Student: The target is a bacterial DUF1902 domain-containing protein.

Target sequence: MSAMQKPLLIRVEWDEEAAVWSADSDDIPGLATEASTVDDLTDKLKQMIPELLVLNGIHLAGDIAYEILIRRFDSISAHAA

Starting nanobody: QVQLVESGGGLVQAGASLRLSCAASGSISSLIILAMGWYRQAPGKQRELVAAINIADRSTNYADSVKGRFTISRDRAKNMVYLQMNSLKPEDTAVYYCNFKLFGSGKEYNSWGQGTQVTVSS

Predicted complex (target, then binder):
Amino acid sequence: MSAMQKPLLIRVEWDEEAAVWSADSDDIPGLATEASTVDDLTDKLKQMIPELLVLNGIHLAGDIAYEILIRRFDSISAHAA
Amino acid sequence: QVQLVESGGGLVQAGASLRLSCAASGSISSLIILAMGWYRQAPGKQRELVAAINIADRSTNYADSVKGRFTISRDRAKNMVYLQMNSLKPEDTAVYYCNFKLFGSGKEYNSWGQGTQVTVSS
Repeated sequence: MSAMQKPLLIRVEWDEEAAVWSADSDDIPGLATEASTVDDLTDKLKQMIPELLVLNGIHLAGDIAYEILIRRFDSISAHAA
Repeated sequence: QVQLVESGGGLVQAGASLRLSCAASGSISSLIILAMGWYRQAPGKQRELVAAINIADRSTNYADSVKGRFTISRDRAKNMVYLQMNSLKPEDTAVYYCNFKLFGSGKEYNSWGQGTQVTVSS
């Protein structure tokens, strides 16, 4: 039985003040990037992750598995009328 | 190629404030930005660091001569970096250069703007 490979976890949160989706990861040292939309951020991450692994000297066999966890906290007024 | 363009320089009196801006254009979306910063060079002197932001950990670094007077910041949505310069002194007179430290295609390298002149009269 081969060992399970854990996907790299990327946390994505909406930064209200900067008006961007912000990405970081404990599994990918130096990942700190943002984009105005989640789609743009996802496209950017596909390009950045391999480069960041090279920059850190991290070598993974086969395809690079990653998971994106997206959070956005918001509130809505009870008196919106 | 990444192109950096500085703006906001000028001639001011001692004690005044200026805000420098640096805009990035070109193929920056395929690159990792490691740091953004401002350097300056006065006539006959070597270029020196003024302020920098490390992108990964968001830490800032300032030259001792500008601490408490200058503030570096950035607009994360637009890949812009700013330098707020308060309480300007004649010794702050220099050409100010924007710098991005970049990583792409397995290499680190620096991109520099052409500079903006700041002149502080006594």

Tutor: All structures here, and all gains, losses or ties in binding, are computed rather than measured.

Student: Numbering each chain sequentially, the first round makes Phe103Tyr and Gly104Arg in the binder's CDR3. What happens?

Tutor: Phe103 rests against target Glu51 and Leu55, while Gly104 grazes Glu51. Computed binding stays about level, so the starting nanobody remains the working design. Tyr103 keeps the ring's packing and adds a hydrogen bond to the Leu55 backbone, with no evident net benefit. Arg104 still makes only glancing contact.

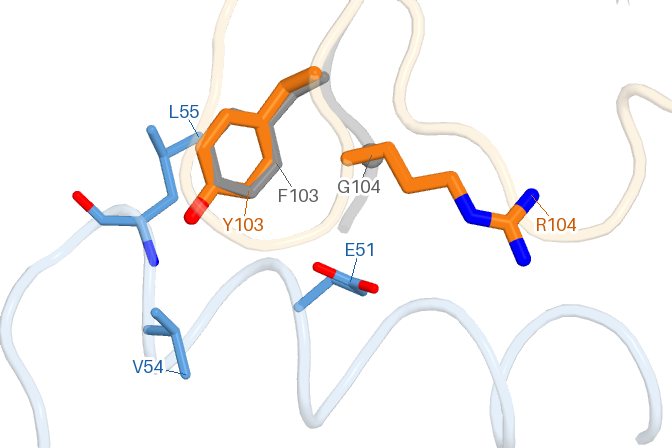
Phe103Tyr and Gly104Arg near target Glu51, Val54 and Leu55, with old side chains gray, new ones orange and target residues blue. These views use one predicted model apiece and draw its polar contacts as dashes; only those that persist from model to model count as bonds in the text.

Student: What about Ile32Arg with Gly104Tyr?

Tutor: Ile32, in CDR1, lies against the target's helical Met48, Glu51 and Leu52, and Gly104 brushes Glu51. The pair is predicted to diminish binding sharply and is dropped. No reliable pose emerges. A charged side chain may suit the greasy methionine and leucine poorly, though the tyrosine could also contribute.

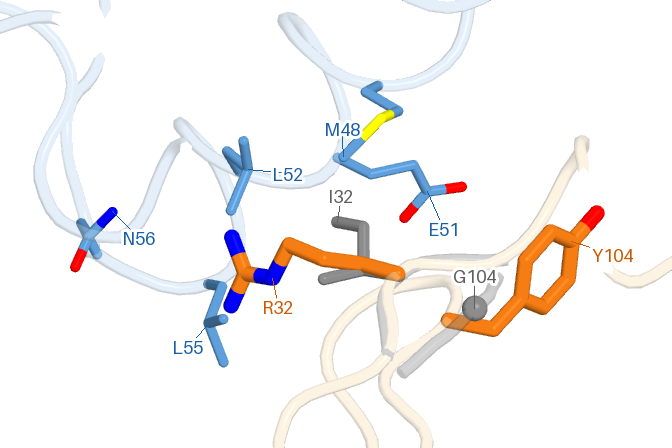
Ile32Arg and Gly104Tyr overlaid on the earlier pose, near target Met48, Glu51 and Leu52.

Student: And Ile55Gln with Phe103Ile?

Tutor: Ile55, in CDR2, just reaches target Ala32, while Phe103 covers target Glu51 and Leu55. Computed binding goes down a long way. The new contacts are uncertain, but isoleucine may be a poor replacement for a broad, flat ring against the helix.

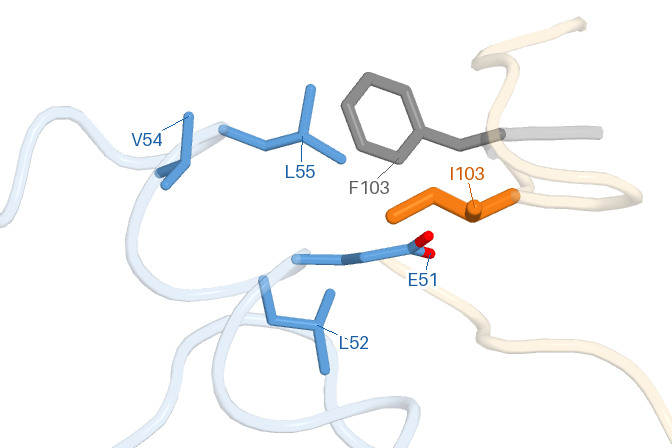
Phe103Ile beside target Glu51, Leu52, Val54 and Leu55.

Student: How do Ser30Asn and Ile32Leu fare?

Tutor: Ser30 skims target Gln47, and Ile32 sits on target Met48, Glu51 and Leu52. These substitutions are expected to reduce affinity, and the binder cannot be placed with confidence. Leucine is about as hydrophobic as isoleucine but branches farther from the backbone, so shape may matter, unless the asparagine is responsible.

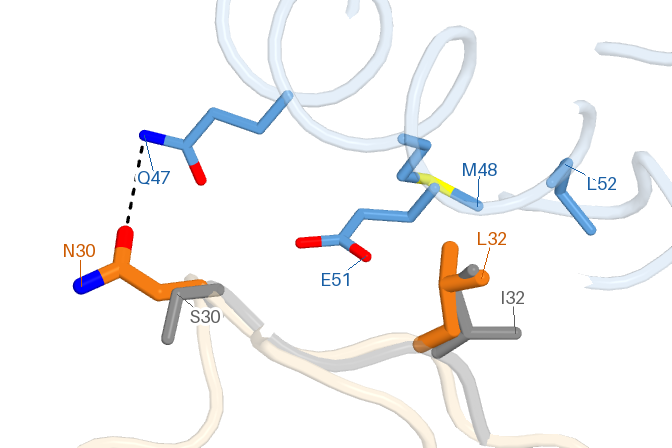
Ile32Leu and Ser30Asn with target Gln47, Met48, Glu51 and Leu52.

Student: What comes of Ile55Thr and Phe103Ser?

Tutor: Ile55 lightly touches target Ala32, and Phe103 leans on target Glu51 and Leu55. The combination is computed to be strongly unfavorable. There is no dependable pose to inspect, but a small, polar serine would plausibly give up most of the ring's packing.

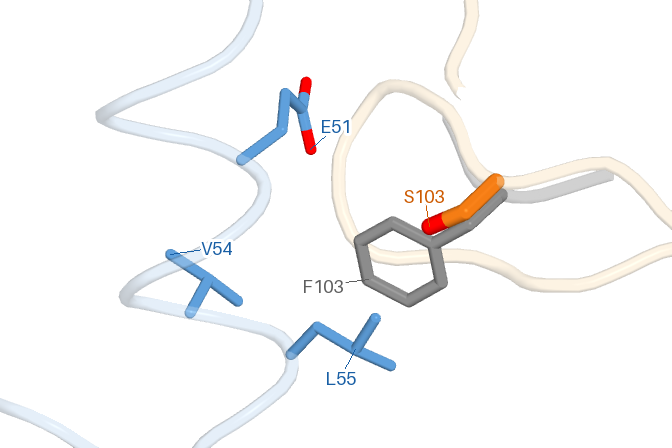
Phe103Ser superimposed on the earlier pose, with target Glu51, Val54 and Leu55.

Student: Suppose CDR1 takes Ile32Val and Leu34Ile?

Tutor: Ile32 contacts target Met48, Glu51 and Leu52, while Leu34 hardly reaches target Leu55. Predicted affinity is essentially unchanged, so neither is kept. Val32 packs only against Leu52, but Ile34 settles onto Leu55 and binder Ser30 onto target Gln47. The gains and losses may cancel.

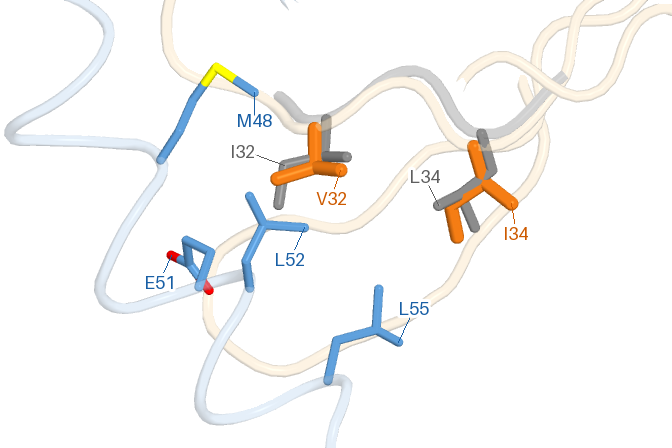
Ile32Val and Leu34Ile alongside target Met48, Glu51, Leu52 and Leu55.

Student: What do Ile55Phe and Ala56Phe do in CDR2?

Tutor: Ile55 grazes Ala32 and Ala56 nestles against Gly30, both in a target loop. Computed binding goes down, with no trustworthy pose. Alanine against glycine allows a close approach, so two bulky rings may be more than this spot accommodates.

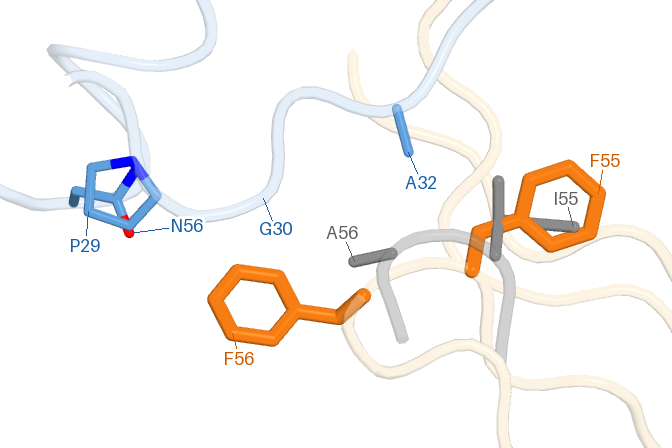
Ala56Phe and Ile55Phe overlaid on the earlier pose, near target Pro29, Gly30 and Ala32.

Student: And Ile55Thr paired with Ser105Asp?

Tutor: Ile55 brushes target Ala32, and Ser105 makes a backbone hydrogen bond to target Glu51. Binding is predicted to hold steady, and the working design stands. Thr55 keeps the light contact, and Asp105 keeps the bond despite bringing like charges together, probably because that bond needs no particular side chain. Tolerance of Thr55 here also points toward Phe103Ser as the problem in their shared round.

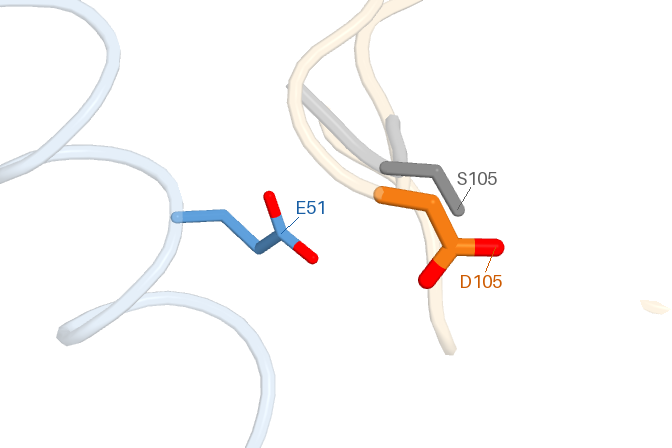
Ser105Asp next to target Glu51.

Student: What follows from Ser29Ile and Leu31Pro?

Tutor: In CDR1, Ser29 skims target Lys44 and Gln47, while Leu31 has no consistent partner. The pair is predicted to boost binding, and both enter the working design. Ile29 now packs against Gln47, whereas Pro31 makes no lasting contact. The added packing could help, as could proline stiffening the loop, but this round cannot separate them.

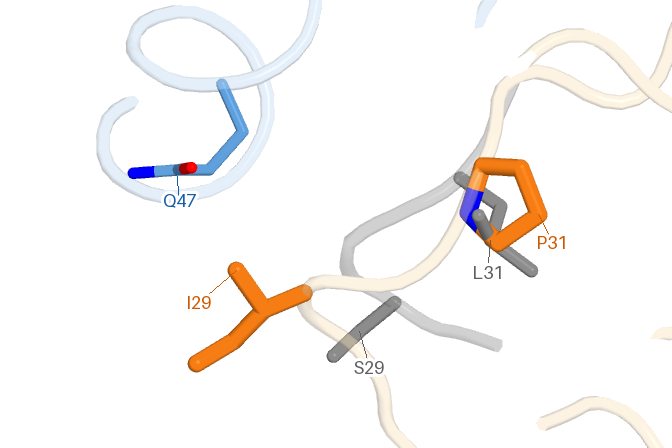
Ser29Ile and Leu31Pro near target Gln47, with the old binder superimposed on the new pose.

Student: How about Ser30His with Ile32Val?

Tutor: Ser30 now lacks a stable contact, and Ile32 still meets target Met48, Glu51 and Leu52. Computed binding goes up, so both are carried forward. His30 lies against target Lys44 and Gln47 and makes a backbone hydrogen bond to Gln47, as does binder Ile28. Val32 retains Met48 and Leu52. Since valine also appears in an earlier neutral pair, the anchoring around histidine seems the likelier explanation, though it is not isolated.

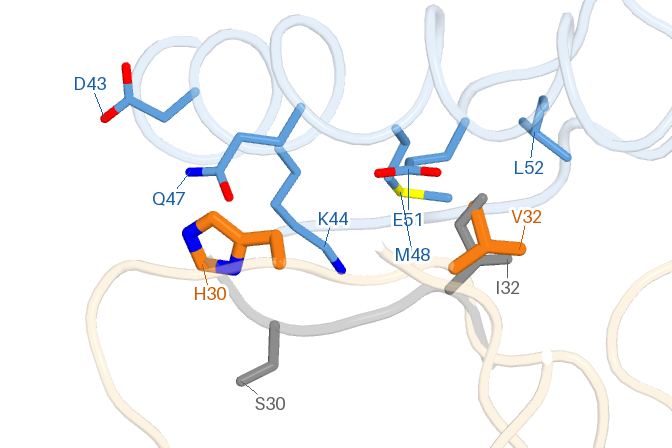
Ile32Val and Ser30His among target Lys44, Gln47, Met48 and Leu52.

Student: What is the effect of Val32Lys and Ile55Trp?

Tutor: Val32 sits on target Met48 and Leu52, with Ile55 at the edge of target Ala32. This round is expected to reduce affinity greatly, and it yields no convincing pose. Lysine, like arginine earlier, would bring charge to a hydrophobic patch, and tryptophan's bulk may add trouble.

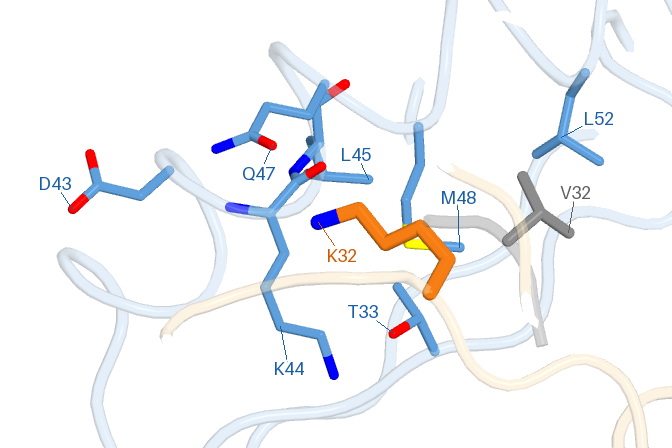
Val32Lys placed on the earlier pose, near target Gln47, Met48 and Leu52.

Student: What about Gly104Leu and Gly106Asn in CDR3?

Tutor: Gly104 grazes target Glu51, and Gly106 forms a backbone hydrogen bond to it. The change is computed to be unfavorable. Leu104 gains no real packing, while Asn106 meets target Val54 but loses the bond. Glycine permits backbone angles that other residues find costly, which this loop may need.

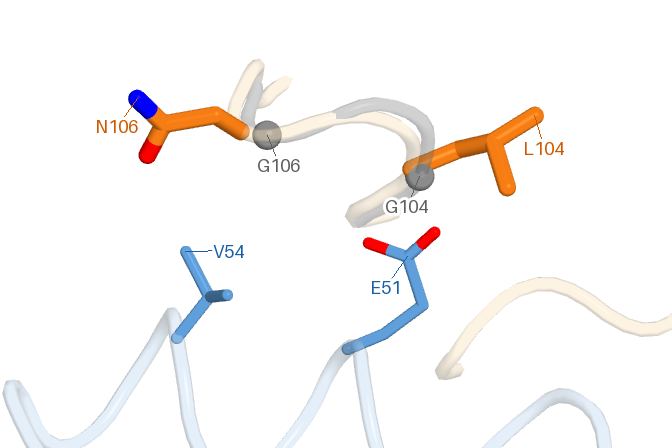
Gly106Asn and Gly104Leu beside target Glu51 and Val54.

Student: And Phe103Tyr together with Ser105Ile?

Tutor: In the working design, Phe103 spans target Glu51, Val54 and Leu55, and Ser105 has its backbone bond to Glu51. Computed binding goes down steeply, leaving the contacts unresolved. Tyrosine is tolerated in the first round, so suspicion falls on isoleucine, whose branch near the backbone may strain the loop. However, CDR1 has also changed since then.

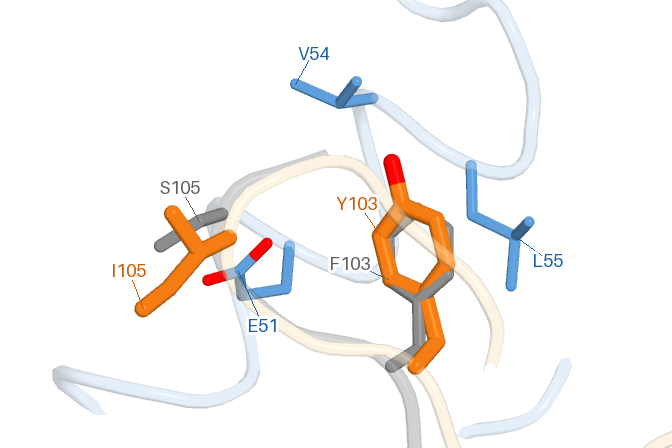
Phe103Tyr and Ser105Ile with target Glu51, Val54 and Leu55.

Student: Where do Ile29Leu and Gly106Leu lead?

Tutor: Ile29 by now only brushes target Gln47, and Gly106 supplies a backbone bond to target Glu51. They are predicted to diminish binding severely once replaced. Leu29 finds target Lys44 and Leu106 finds target Val54, but the bond from position 106 disappears. Binder Ile28 and His30 also lose their bonds to Gln47, and His30 leaves Lys44. The new packing apparently cannot repay those losses.

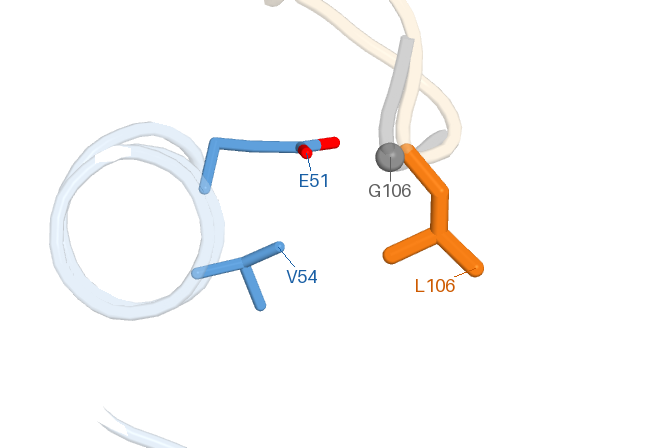
Gly106Leu near target Glu51 and Val54.

Student: How does Leu34Val with Gly104Tyr turn out?

Tutor: Leu34 and Gly104 make faint contact with target Leu55 and Glu51, respectively. The pair is expected to reduce affinity. Both replacements remain marginal to the interface, while binder Ile28 loses its backbone bond to target Gln47. The local contacts do not explain that distant loss.

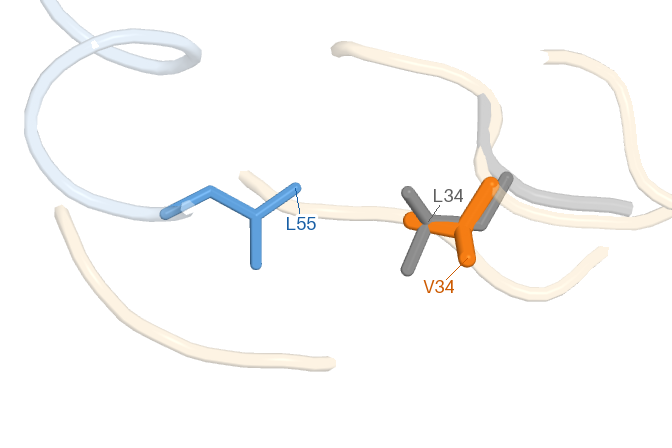
Leu34Val beside target Leu55.

Student: What happens with Phe103Gln and Ser105Asn?

Tutor: Phe103 lies across target Glu51, Val54 and Leu55, and Ser105 bonds to Glu51 through the backbone. These substitutions are computed to be highly unfavorable. No pose is reliable, but trading the ring for a polar amide probably leaves the valine and leucine without a suitable partner.

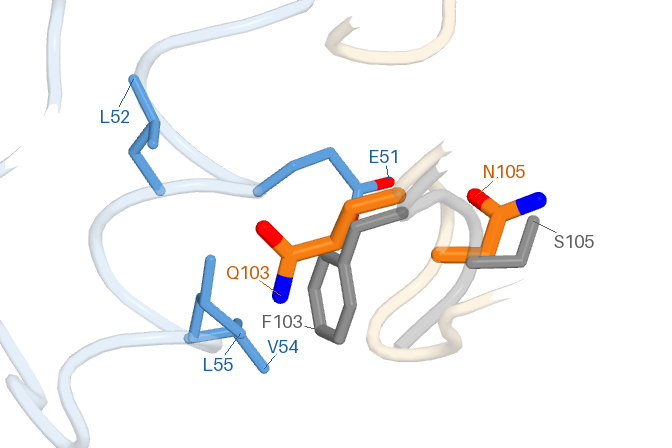
Phe103Gln and Ser105Asn overlaid on the earlier pose, with target Glu51, Val54 and Leu55.

Student: And His30Gln with Val32Tyr?

Tutor: His30 engages target Lys44 and Gln47, and Val32 engages target Met48 and Leu52. Computed binding goes down heavily, and the binder's placement becomes uncertain. Tyrosine may be too large for valine's niche, and glutamine may not reproduce histidine's packing.

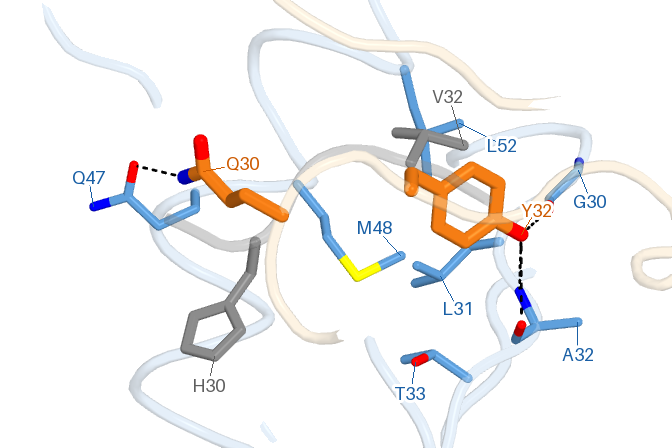
Val32Tyr and His30Gln near target Gln47, Met48 and Leu52.

Student: What do Ile29Leu and Phe103Leu give?

Tutor: Ile29 skims target Gln47, while Phe103 covers target Glu51, Val54 and Leu55. The pair is predicted to diminish binding greatly. Leu29 still skims Gln47, Leu103 meets target Glu51, Leu52 and Leu55, and binder Glu108 reaches Leu55. Yet binder His30 loses its packing and Ile28 its bond to Gln47. Both rounds containing Ile29Leu disturb this CDR1 anchor, so the missing ring may be only part of the cause.

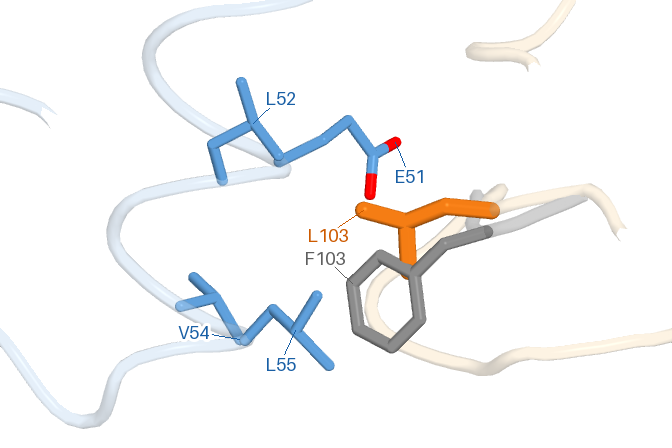
Phe103Leu among target Glu51, Leu52, Val54 and Leu55.

Student: How about Ala35Ser and Ser105Met?

Tutor: Ala35 has no regular contact with the target, and Ser105 makes its backbone bond to target Glu51. This pair is expected to enhance affinity and joins the working design. Met105 keeps the same bond and Ser35 gains no steady partner, so the contacts leave the improvement unexplained.

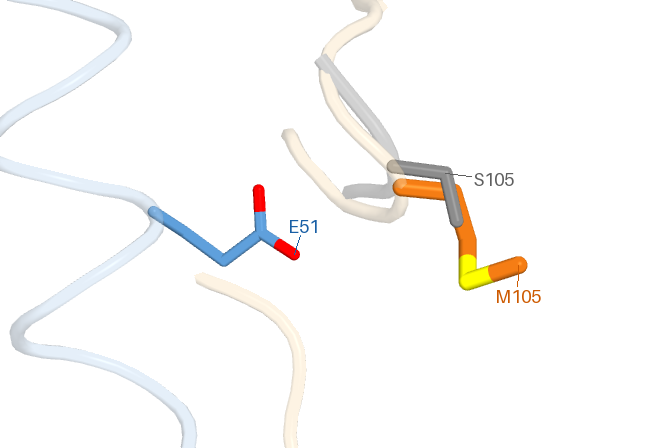
Ser105Met beside target Glu51.

Student: Which design comes out best overall?

Tutor: The one carrying Ser29Ile, Ser30His, Leu31Pro, Ile32Val, Ala35Ser and Ser105Met. Its predicted binding is far better than the starting nanobody's, with moderate confidence in the modelled interface.

Final sequence: QVQLVESGGGLVQAGASLRLSCAASGSIIHPVILSMGWYRQAPGKQRELVAAINIADRSTNYADSVKGRFTISRDRAKNMVYLQMNSLKPEDTAVYYCNFKLFGMGKEYNSWGQGTQVTVSS

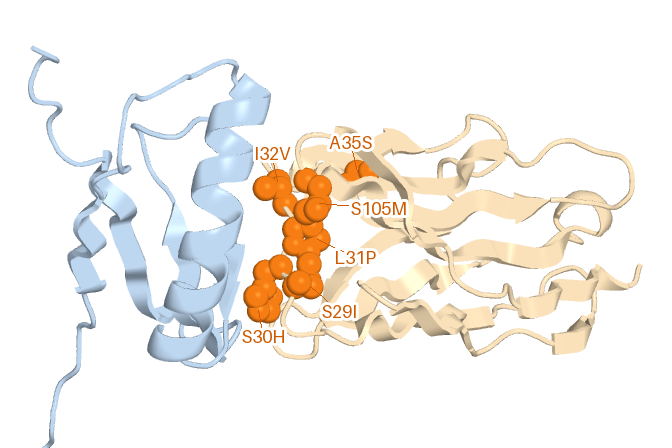
The whole final complex, with the target pale blue, the binder pale orange and side chains that differ from the start as orange spheres.

Student: So what does this target want from a binder?

Tutor: The predictions favor gripping its helical surface with CDR1 and CDR3, although paired substitutions make individual preferences tentative. In CDR1, they favor His30 against target Lys44 and Gln47, with backbone bonds from binder positions 28 and 30, flanked by Ile29 and Pro31. Position 32 suits a compact, beta-branched hydrophobic residue, valine or isoleucine, facing target Met48 and Leu52.

In CDR3, they favor an aromatic ring at 103 over target Glu51, Val54 and Leu55, and glycine at 106 for its backbone bond to Glu51. Position 105 keeps its own bond as serine, aspartate or methionine, and the best design pairs methionine there with Ser35.

Elsewhere, the binder's small Ala56 fits against target Gly30. Framework Arg74 and Arg76 form salt bridges to target Glu34, and Arg76 also pairs with target Asp15 and hydrogen-bonds to Ser22, though no round tests either arginine.

The predictions argue against charge or bulk at 32, nonaromatic residues at 103, large rings at 55 and 56, leucine at 29, and packing gained at the expense of the backbone hydrogen bonds to target Gln47 and Glu51.